Nanobody designs against a DUF6794 domain-containing protein

The target is a DUF6794 domain-containing protein from Undibacterium, possibly one domain of it.

Target, numbered sequentially: MIAEKMSALIPSDSPPKSKKLSGTLPRSQWPETVGETVEDLLSRLSPQDKEMIRATRREDLILFRRGLGRSISKHYGLNQGNRRLFMAACGRRCNPADAAFRIIESLWLRLRGN

Starting nanobody, numbered the same way: QVQLQESGGGLVMTGGSLRLSCAVSGRGSEIVMMAWFRQAPGKEREFVSGMVLKYGFTYSADSVKDRFTISRDKTKNTVYLQMNSLKPEDTAVYYCAASGGPFLFDFEDEDNYNYWGQGTQVTVSS

Predicted structure:
Amino acid sequence: MIAEKMSALIPSDSPPKSKKLSGTLPRSQWPETVGETVEDLLSRLSPQDKEMIRATRREDLILFRRGLGRSISKHYGLNQGNRRLFMAACGRRCNPADAAFRIIESLWLRLRGN
Amino acid sequence: QVQLQESGGGLVMTGGSLRLSCAVSGRGSEIVMMAWFRQAPGKEREFVSGMVLKYGFTYSADSVKDRFTISRDKTKNTVYLQMNSLKPEDTAVYYCAASGGPFLFDFEDEDNYNYWGQGTQVTVSS
Repeated sequence: MIAEKMSALIPSDSPPKSKKLSGTLPRSQWPETVGETVEDLLSRLSPQDKEMIRATRREDLILFRRGLGRSISKHYGLNQGNRRLFMAACGRRCNPADAAFRIIESLWLRLRGN
Repeated sequence: QVQLQESGGGLVMTGGSLRLSCAVSGRGSEIVMMAWFRQAPGKEREFVSGMVLKYGFTYSADSVKDRFTISRDKTKNTVYLQMNSLKPEDTAVYYCAASGGPFLFDFEDEDNYNYWGQGTQVTVSS
């Protein structure tokens, strides 16, 4: 009874900030597809972070390019030879920042139920 | 150039309330996010609360999220920090900071903020 009430009073929020995208994953843990990357991002992002992304309009996603996009590029090795993810995200016609942005767009679509 | 000026600090008893203000002057059109940081004596400066201005999203450190509320008055170009249920451990110099872009995973990273106020002292006594 008391434990249930305490659980009901605990905010649904995850930690206010996540450092889980700091640094770079070991090569053995690099995702190779956009889908795998989005699933990994969903496992690391707080509910508050997810809501911020979900509620942002498509035309405003560019505002995350320098923050979230840079973190994605570092964490998943886009600057360090993760060629399979790079090719899956946008192929030969883009750079790591563009690949990271494609991943952000895919994440955004998933959060909106697409 | 953007200039930030804090006000509203002072001495308050445990359990009391204060409202800090941060007035923004200059060219603020490129500011996307604003935040409050604080530095207690002998400690490193730490994030308190922040806001993504366009969307009104707010974000607060766990230690204050149920007691402090960040808000904005667009007509006065001012951001506020309402501090309730104050405790002695809230004693610190409080700084207003601003950034040109939201850094979702770097909200609490001081290095992402381009503009800083001079700080206002808050002292919570027993």

No one has measured how tightly any of these designs bind: the structures and the outcomes alike are computed predictions.

What happens with serine in place of Phe105, in the binder's CDR3 loop? Computed binding goes down, and the starting design remains the current lead. Phe105 packs on the target's Ser18, Leu21, Leu45 and Leu68. With serine, the model settles on no dependable placement, so the new contacts can't be read. Probably a small polar side chain is a poor filling for a largely greasy pocket.

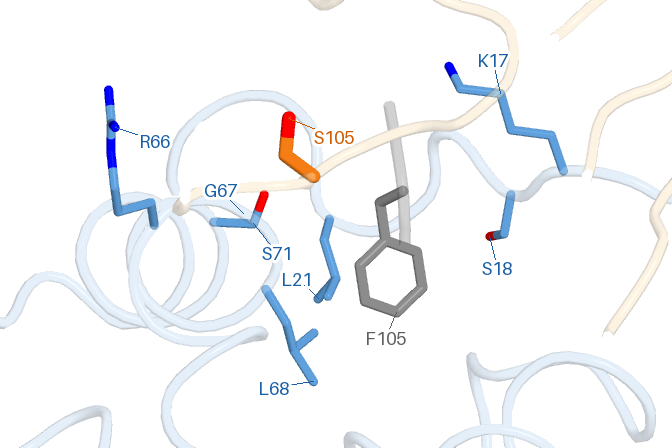
Serine (orange) in place of the binder's Phe105 (gray), laid onto the earlier design's pose, with target residues including Leu21, Leu68 and Ser71 in blue. Only one of the repeated predictions is pictured each time, with dashes for its possible hydrogen bonds; a bond that most other predictions lack is treated as absent in the text.

Two positions back, what does leucine do in place of Phe103? This design is predicted to bind more weakly, so the lead stands. Phe103 packs on the target's Gly67, and the leucine version has no pose firm enough to interpret. Leucine is still hydrophobic, but it is shorter than phenylalanine, and lost reach may be the trouble.

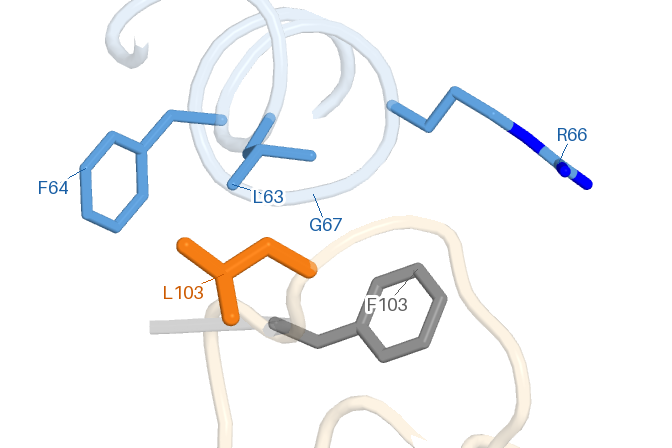
Leucine in place of the binder's Phe103, laid onto the earlier design's pose, near the target's Leu63, Phe64, Arg66 and Gly67.

Back at Phe105, what if the replacement is arginine, long but charged? Computed binding goes down again, and the lead doesn't change. The phenylalanine's packing on Ser18, Leu21, Leu45 and Leu68 has no reliable successor in the model. Size alone does not seem to be enough here; a positive charge is likely costly to bury among leucines.

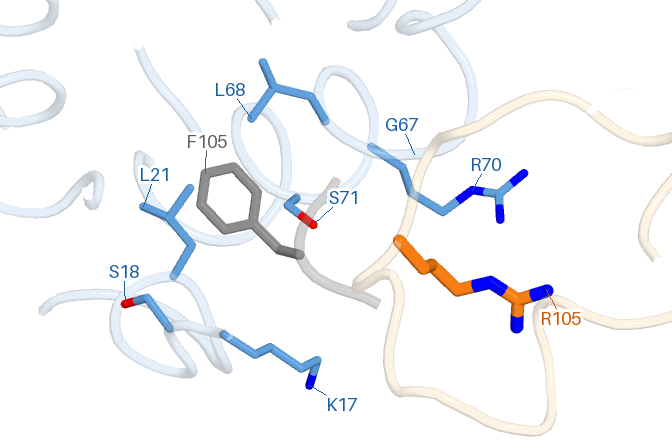
Arginine in place of the binder's Phe105, laid onto the earlier design's pose, near the target's Leu21, Leu68, Arg70 and Ser71.

Now three swaps at once: phenylalanine in place of Tyr55 and leucine in place of Tyr59, both in CDR2, with isoleucine in place of Phe105. How does the set fare? It is predicted to bind more weakly, and the lead holds. Tyr55 packs on the target's Thr56 and Asp60 and hydrogen-bonds to Asp60 and to the backbone of Arg57; Tyr59 packs on Lys17. The new pose is too uncertain to read. Both tyrosines lose a hydroxyl, which may matter, but the three swaps can't be told apart.

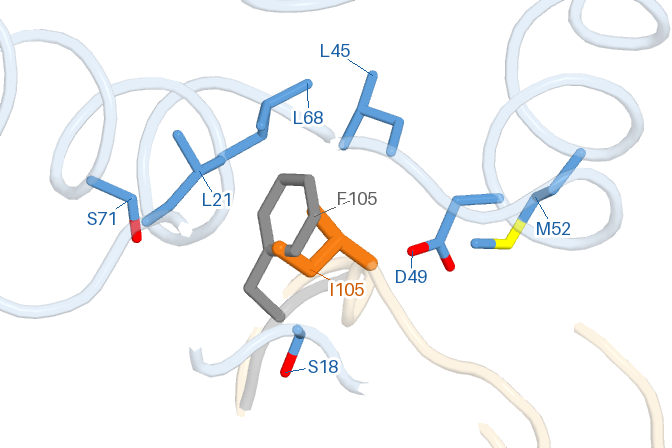
Isoleucine in place of the binder's Phe105, near the target's Leu21, Leu45, Leu68 and Ser71.

What about arginine in place of Phe57, in CDR2, together with glutamine in place of Pro102, in CDR3? Computed binding goes up by a large margin, and this design becomes the current lead. Phe57 had packed on the target's Met52; Arg57 forms a salt bridge with the target's Glu51 and packs on Ala55, despite sitting near the like-charged Arg54. Pro102 had packed on Leu63 and Phe64; Gln102 hydrogen-bonds to the backbone of Gly67. The whole pose shifts, and the binder's Met33 and Phe103 now pack on Met52. The added charge pairing plausibly helps, though neither swap can claim the gain alone.

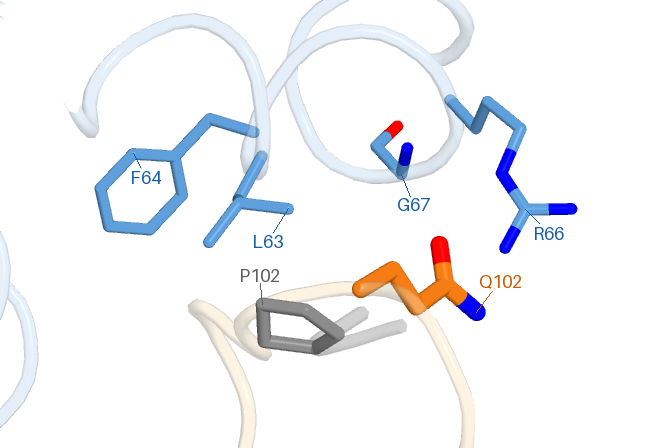
Glutamine in place of the binder's Pro102, near the target's Leu63, Phe64, Arg66 and Gly67.

Does it matter if glutamate stands in place of Asp106, in CDR3? Hardly: computed binding stays level, and the lead is kept. Either residue packs on the target's Lys20 and makes a backbone hydrogen bond to Asp49. The charge is the same and only the length differs, which fits the flat result.

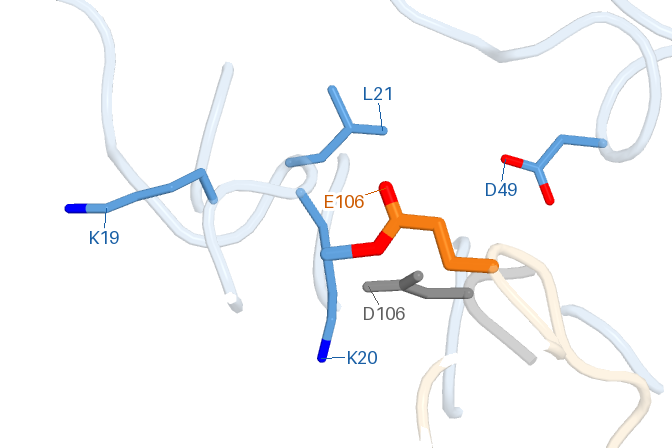
Glutamate in place of the binder's Asp106, near the target's Lys19, Lys20, Leu21 and Asp49.

Suppose three CDR3 residues change together: tyrosine in place of Phe105, glycine in place of Asp106 and glutamate in place of Asp109. Up or down? Neither, as the prediction is about even and the lead stays put. Tyr105 keeps the packing on Leu21, Leu45, Gly67 and Leu68 and adds a hydrogen bond to Ser71. Gly106 keeps the backbone hydrogen bond to Asp49 but loses the packing on Lys20, which Glu109 now takes up. Elsewhere, the binder's Arg57 loses its salt bridge with Glu51. Gains and losses may cancel, but the combination hides each swap's share.

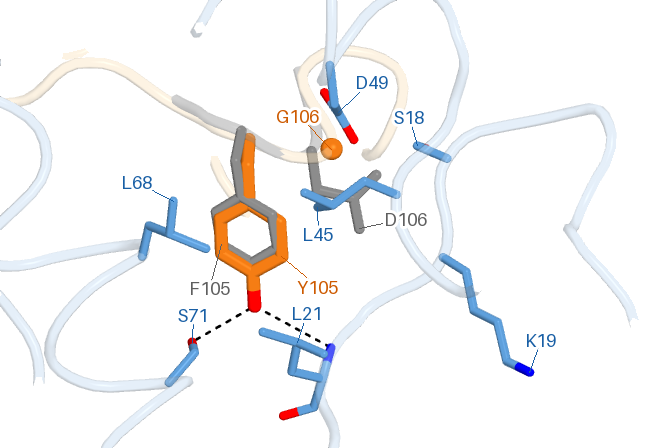
Tyrosine in place of the binder's Phe105 and glycine in place of Asp106, near the target's Leu21, Leu45, Asp49 and Ser71.

Can methionine serve in place of Phe103? It seems so, since computed binding is essentially unchanged, though the lead is not replaced. In this pose Phe103 packs on the target's Met52, Thr56, Leu63 and Phe64 and pairs backbone to backbone with Leu63. Met103 gives up only Thr56. Methionine is long and hydrophobic, which probably lets it cover most of the same surface.

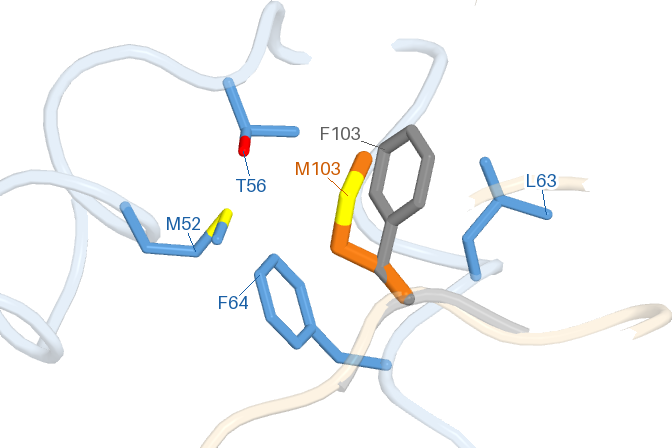
Methionine in place of the binder's Phe103, with the old binder laid onto the new pose, near the target's Met52, Thr56, Leu63 and Phe64.

What follows from phenylalanine in place of Tyr55 along with methionine in place of Gly101, in CDR3? This design is predicted to bind far more weakly, and the lead remains. Tyr55 hydrogen-bonds to Asp60 and to the backbone of Arg57, while Gly101 makes a backbone hydrogen bond to Arg66. No trustworthy pose replaces these contacts. Losing the tyrosine's hydroxyl is one likely cost, but the pair leaves blame undivided.

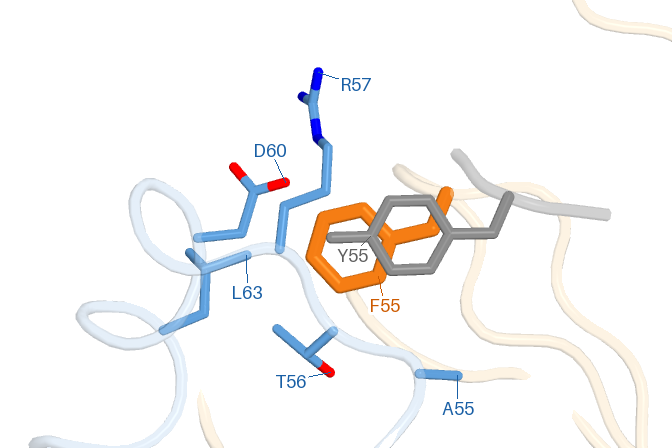
Phenylalanine in place of the binder's Tyr55, near the target's Ala55, Thr56, Arg57 and Asp60.

Take methionine in place of Gly101 again, now with isoleucine in place of Gln102 and aspartate in place of Glu108, all in CDR3. Which way does it go? Computed binding goes up strongly, and the lead changes hands. Met101 packs on the target's Leu63 and Arg66. Ile102 packs on Leu63 and Phe64 and pairs backbone to backbone with Leu63, where Gln102 had hydrogen-bonded to the backbone of Gly67. Asp108 forms a salt bridge with Lys20; Glu108 had only grazed Gln48. The pose shifts too, so credit is shared, but hydrophobic side chains beside Leu63 and Phe64 make chemical sense. Met101 is evidently acceptable in this company.

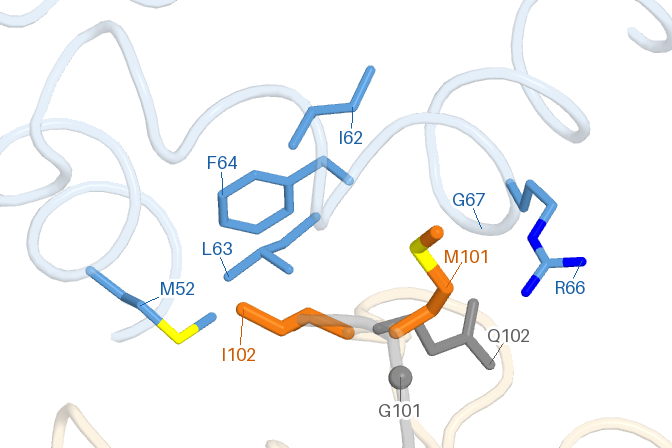
Isoleucine in place of the binder's Gln102 and methionine in place of Gly101, near the target's Leu63, Phe64, Arg66 and Gly67.

In this new pose, what does threonine do in place of Asp106? It is predicted to bind more tightly, a plain gain, and it becomes the current lead. Yet both the old and the new residue make only slight contact with the target's Ser71. The contacts do not explain the improvement.

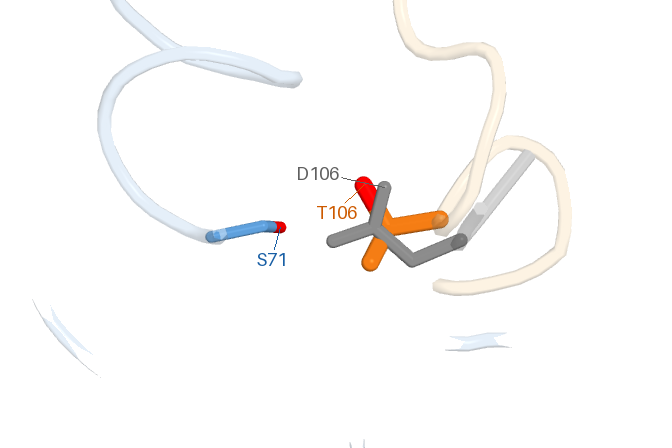
Threonine in place of the binder's Asp106, near the target's Ser71.

How about arginine in place of Tyr59 with phenylalanine in place of Ile102? Computed binding falls steeply, and the lead is untouched. Tyr59 now hydrogen-bonds to and packs on the target's Asp49, and Ile102 packs on Met52, Leu63 and Phe64. The model offers no clear pose for the double swap. Phenylalanine is bulkier than isoleucine and may crowd that site, but the arginine could be equally responsible.

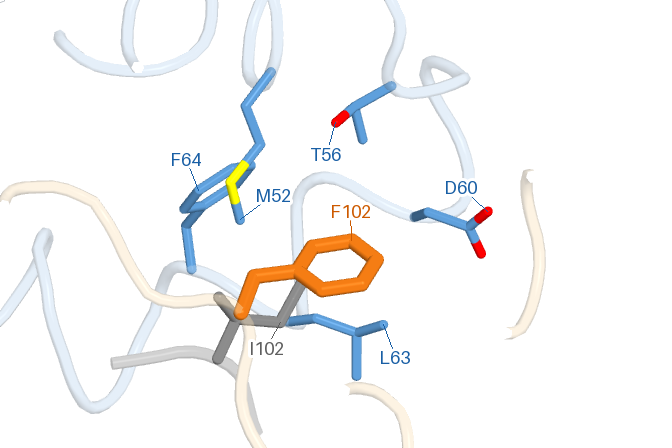
Phenylalanine in place of the binder's Ile102, near the target's Met52, Leu63 and Phe64.

Does leucine in place of Phe103 fare differently now that the pose has changed? No, this design is again predicted to bind more weakly, and the lead stays. Phe103 packs here on Arg66 and Gly67, while Leu103 holds no steady contact with the target. Its shorter side chain is again the likely reason. The binder's Leu104 picks up packing on Asp49, apparently too little to compensate.

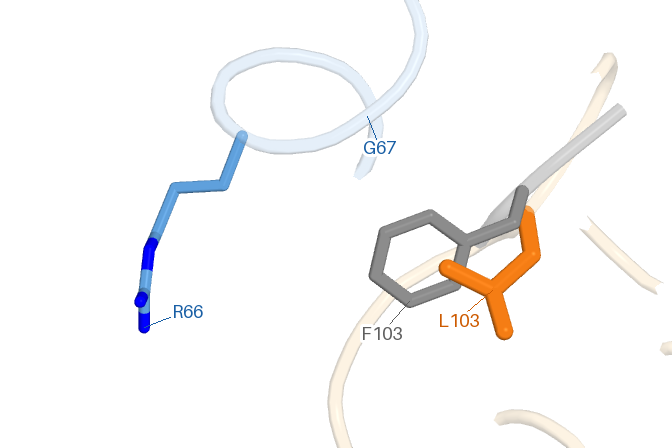
Leucine in place of the binder's Phe103, near the target's Arg66 and Gly67.

What is the hydroxyl of Tyr59 worth, if phenylalanine takes its place? Something real, by this prediction: computed binding goes down, and the lead is retained. The hydrogen bond to Asp49 disappears and Phe59 only brushes that residue. Ile102 also loses its packing on Met52. As this is a lone swap removing a lone hydroxyl, the missing hydrogen bond is a reasonable suspect.

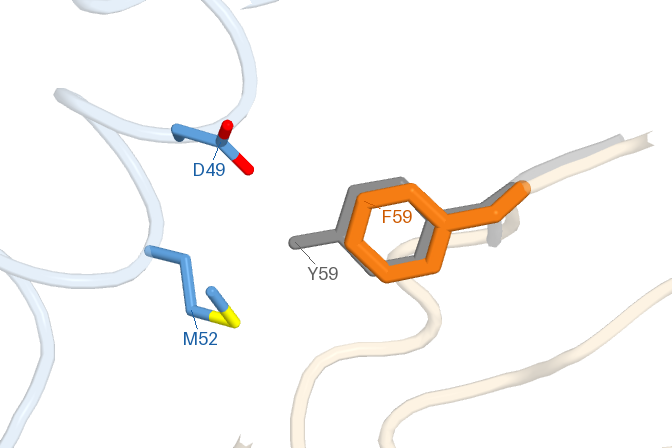
Phenylalanine in place of the binder's Tyr59, near the target's Asp49 and Met52.

And aspartate in place of Tyr59? The predicted loss is large, and the lead does not move. Asp59 gains a salt bridge with the target's Lys17 but gives up Asp49, and Ile102 again loses Met52. A negative side chain is a poor partner for Asp49, and the new salt bridge evidently doesn't make up for it.

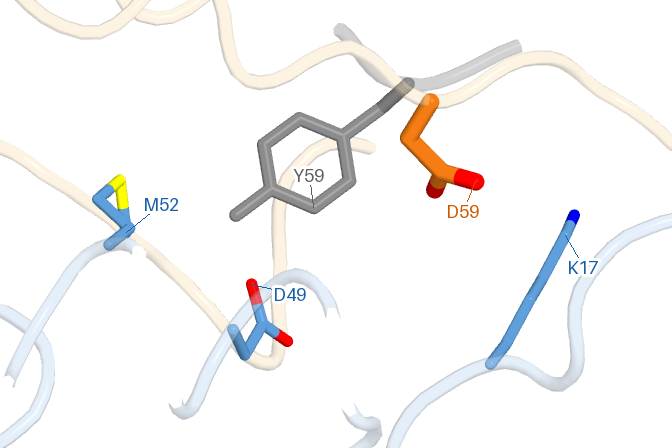
Aspartate in place of the binder's Tyr59, near the target's Lys17, Asp49 and Met52.

Finally, what if glycine stands in place of Val52, in CDR2, serine in place of Thr106 and glycine in place of Asp108? This design is predicted to bind much more weakly, so the lead survives. Val52 packs on Met52, and Asp108 holds the salt bridge with Lys20; glycine has no side chain to do either job. The pose is too unsure to show what replaces them, and the three effects can't be separated.

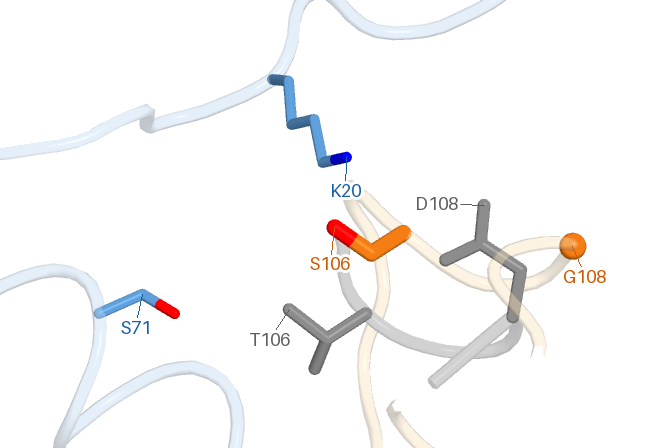
Serine in place of the binder's Thr106 and glycine in place of Asp108, near the target's Lys20 and Ser71.

The best design overall is therefore the one with Thr106, which also carries Arg57, Met101, Ile102 and Asp108. It is predicted to bind far more tightly than the starting design.

Best design: QVQLQESGGGLVMTGGSLRLSCAVSGRGSEIVMMAWFRQAPGKEREFVSGMVLKYGRTYSADSVKDRFTISRDKTKNTVYLQMNSLKPEDTAVYYCAASGMIFLFTFDDEDNYNYWGQGTQVTVSS

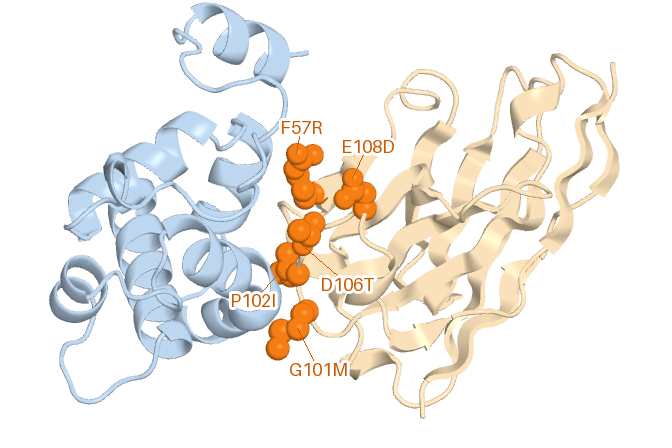
The whole final complex, with the target in pale blue, the binder in pale orange, and the side chains that differ from the start as orange spheres.

So what does this target want from a binder? The predictions favor a hydrophobic CDR3 set against a hydrophobic patch. Position 105 wants a large aromatic: phenylalanine serves, tyrosine holds level in company, and serine and arginine each lose. Position 103 wants a long hydrophobic side chain; leucine falls short in two different poses, while methionine matches phenylalanine in the one pose where it is tried. Isoleucine at 102 and methionine at 101 suit the surface around Leu63, though their gain arrives jointly with Asp108.

Around that patch, polar and charged partners count. Tyr59 is best kept for Asp49, since removing its hydroxyl costs predicted binding and a negative charge there costs more. Arg57 ends up in a salt bridge with Asp49, and Asp108 in one with Lys20, but both arrive alongside other swaps. Tyr55 is prudent to keep, though its loss is never tested alone. Position 106 is forgiving, and threonine is favored there for reasons the contacts do not show. What to avoid is clearest at 105, where polar or charged side chains lose the pocket, and at 59, where aspartate faces a target residue of its own charge.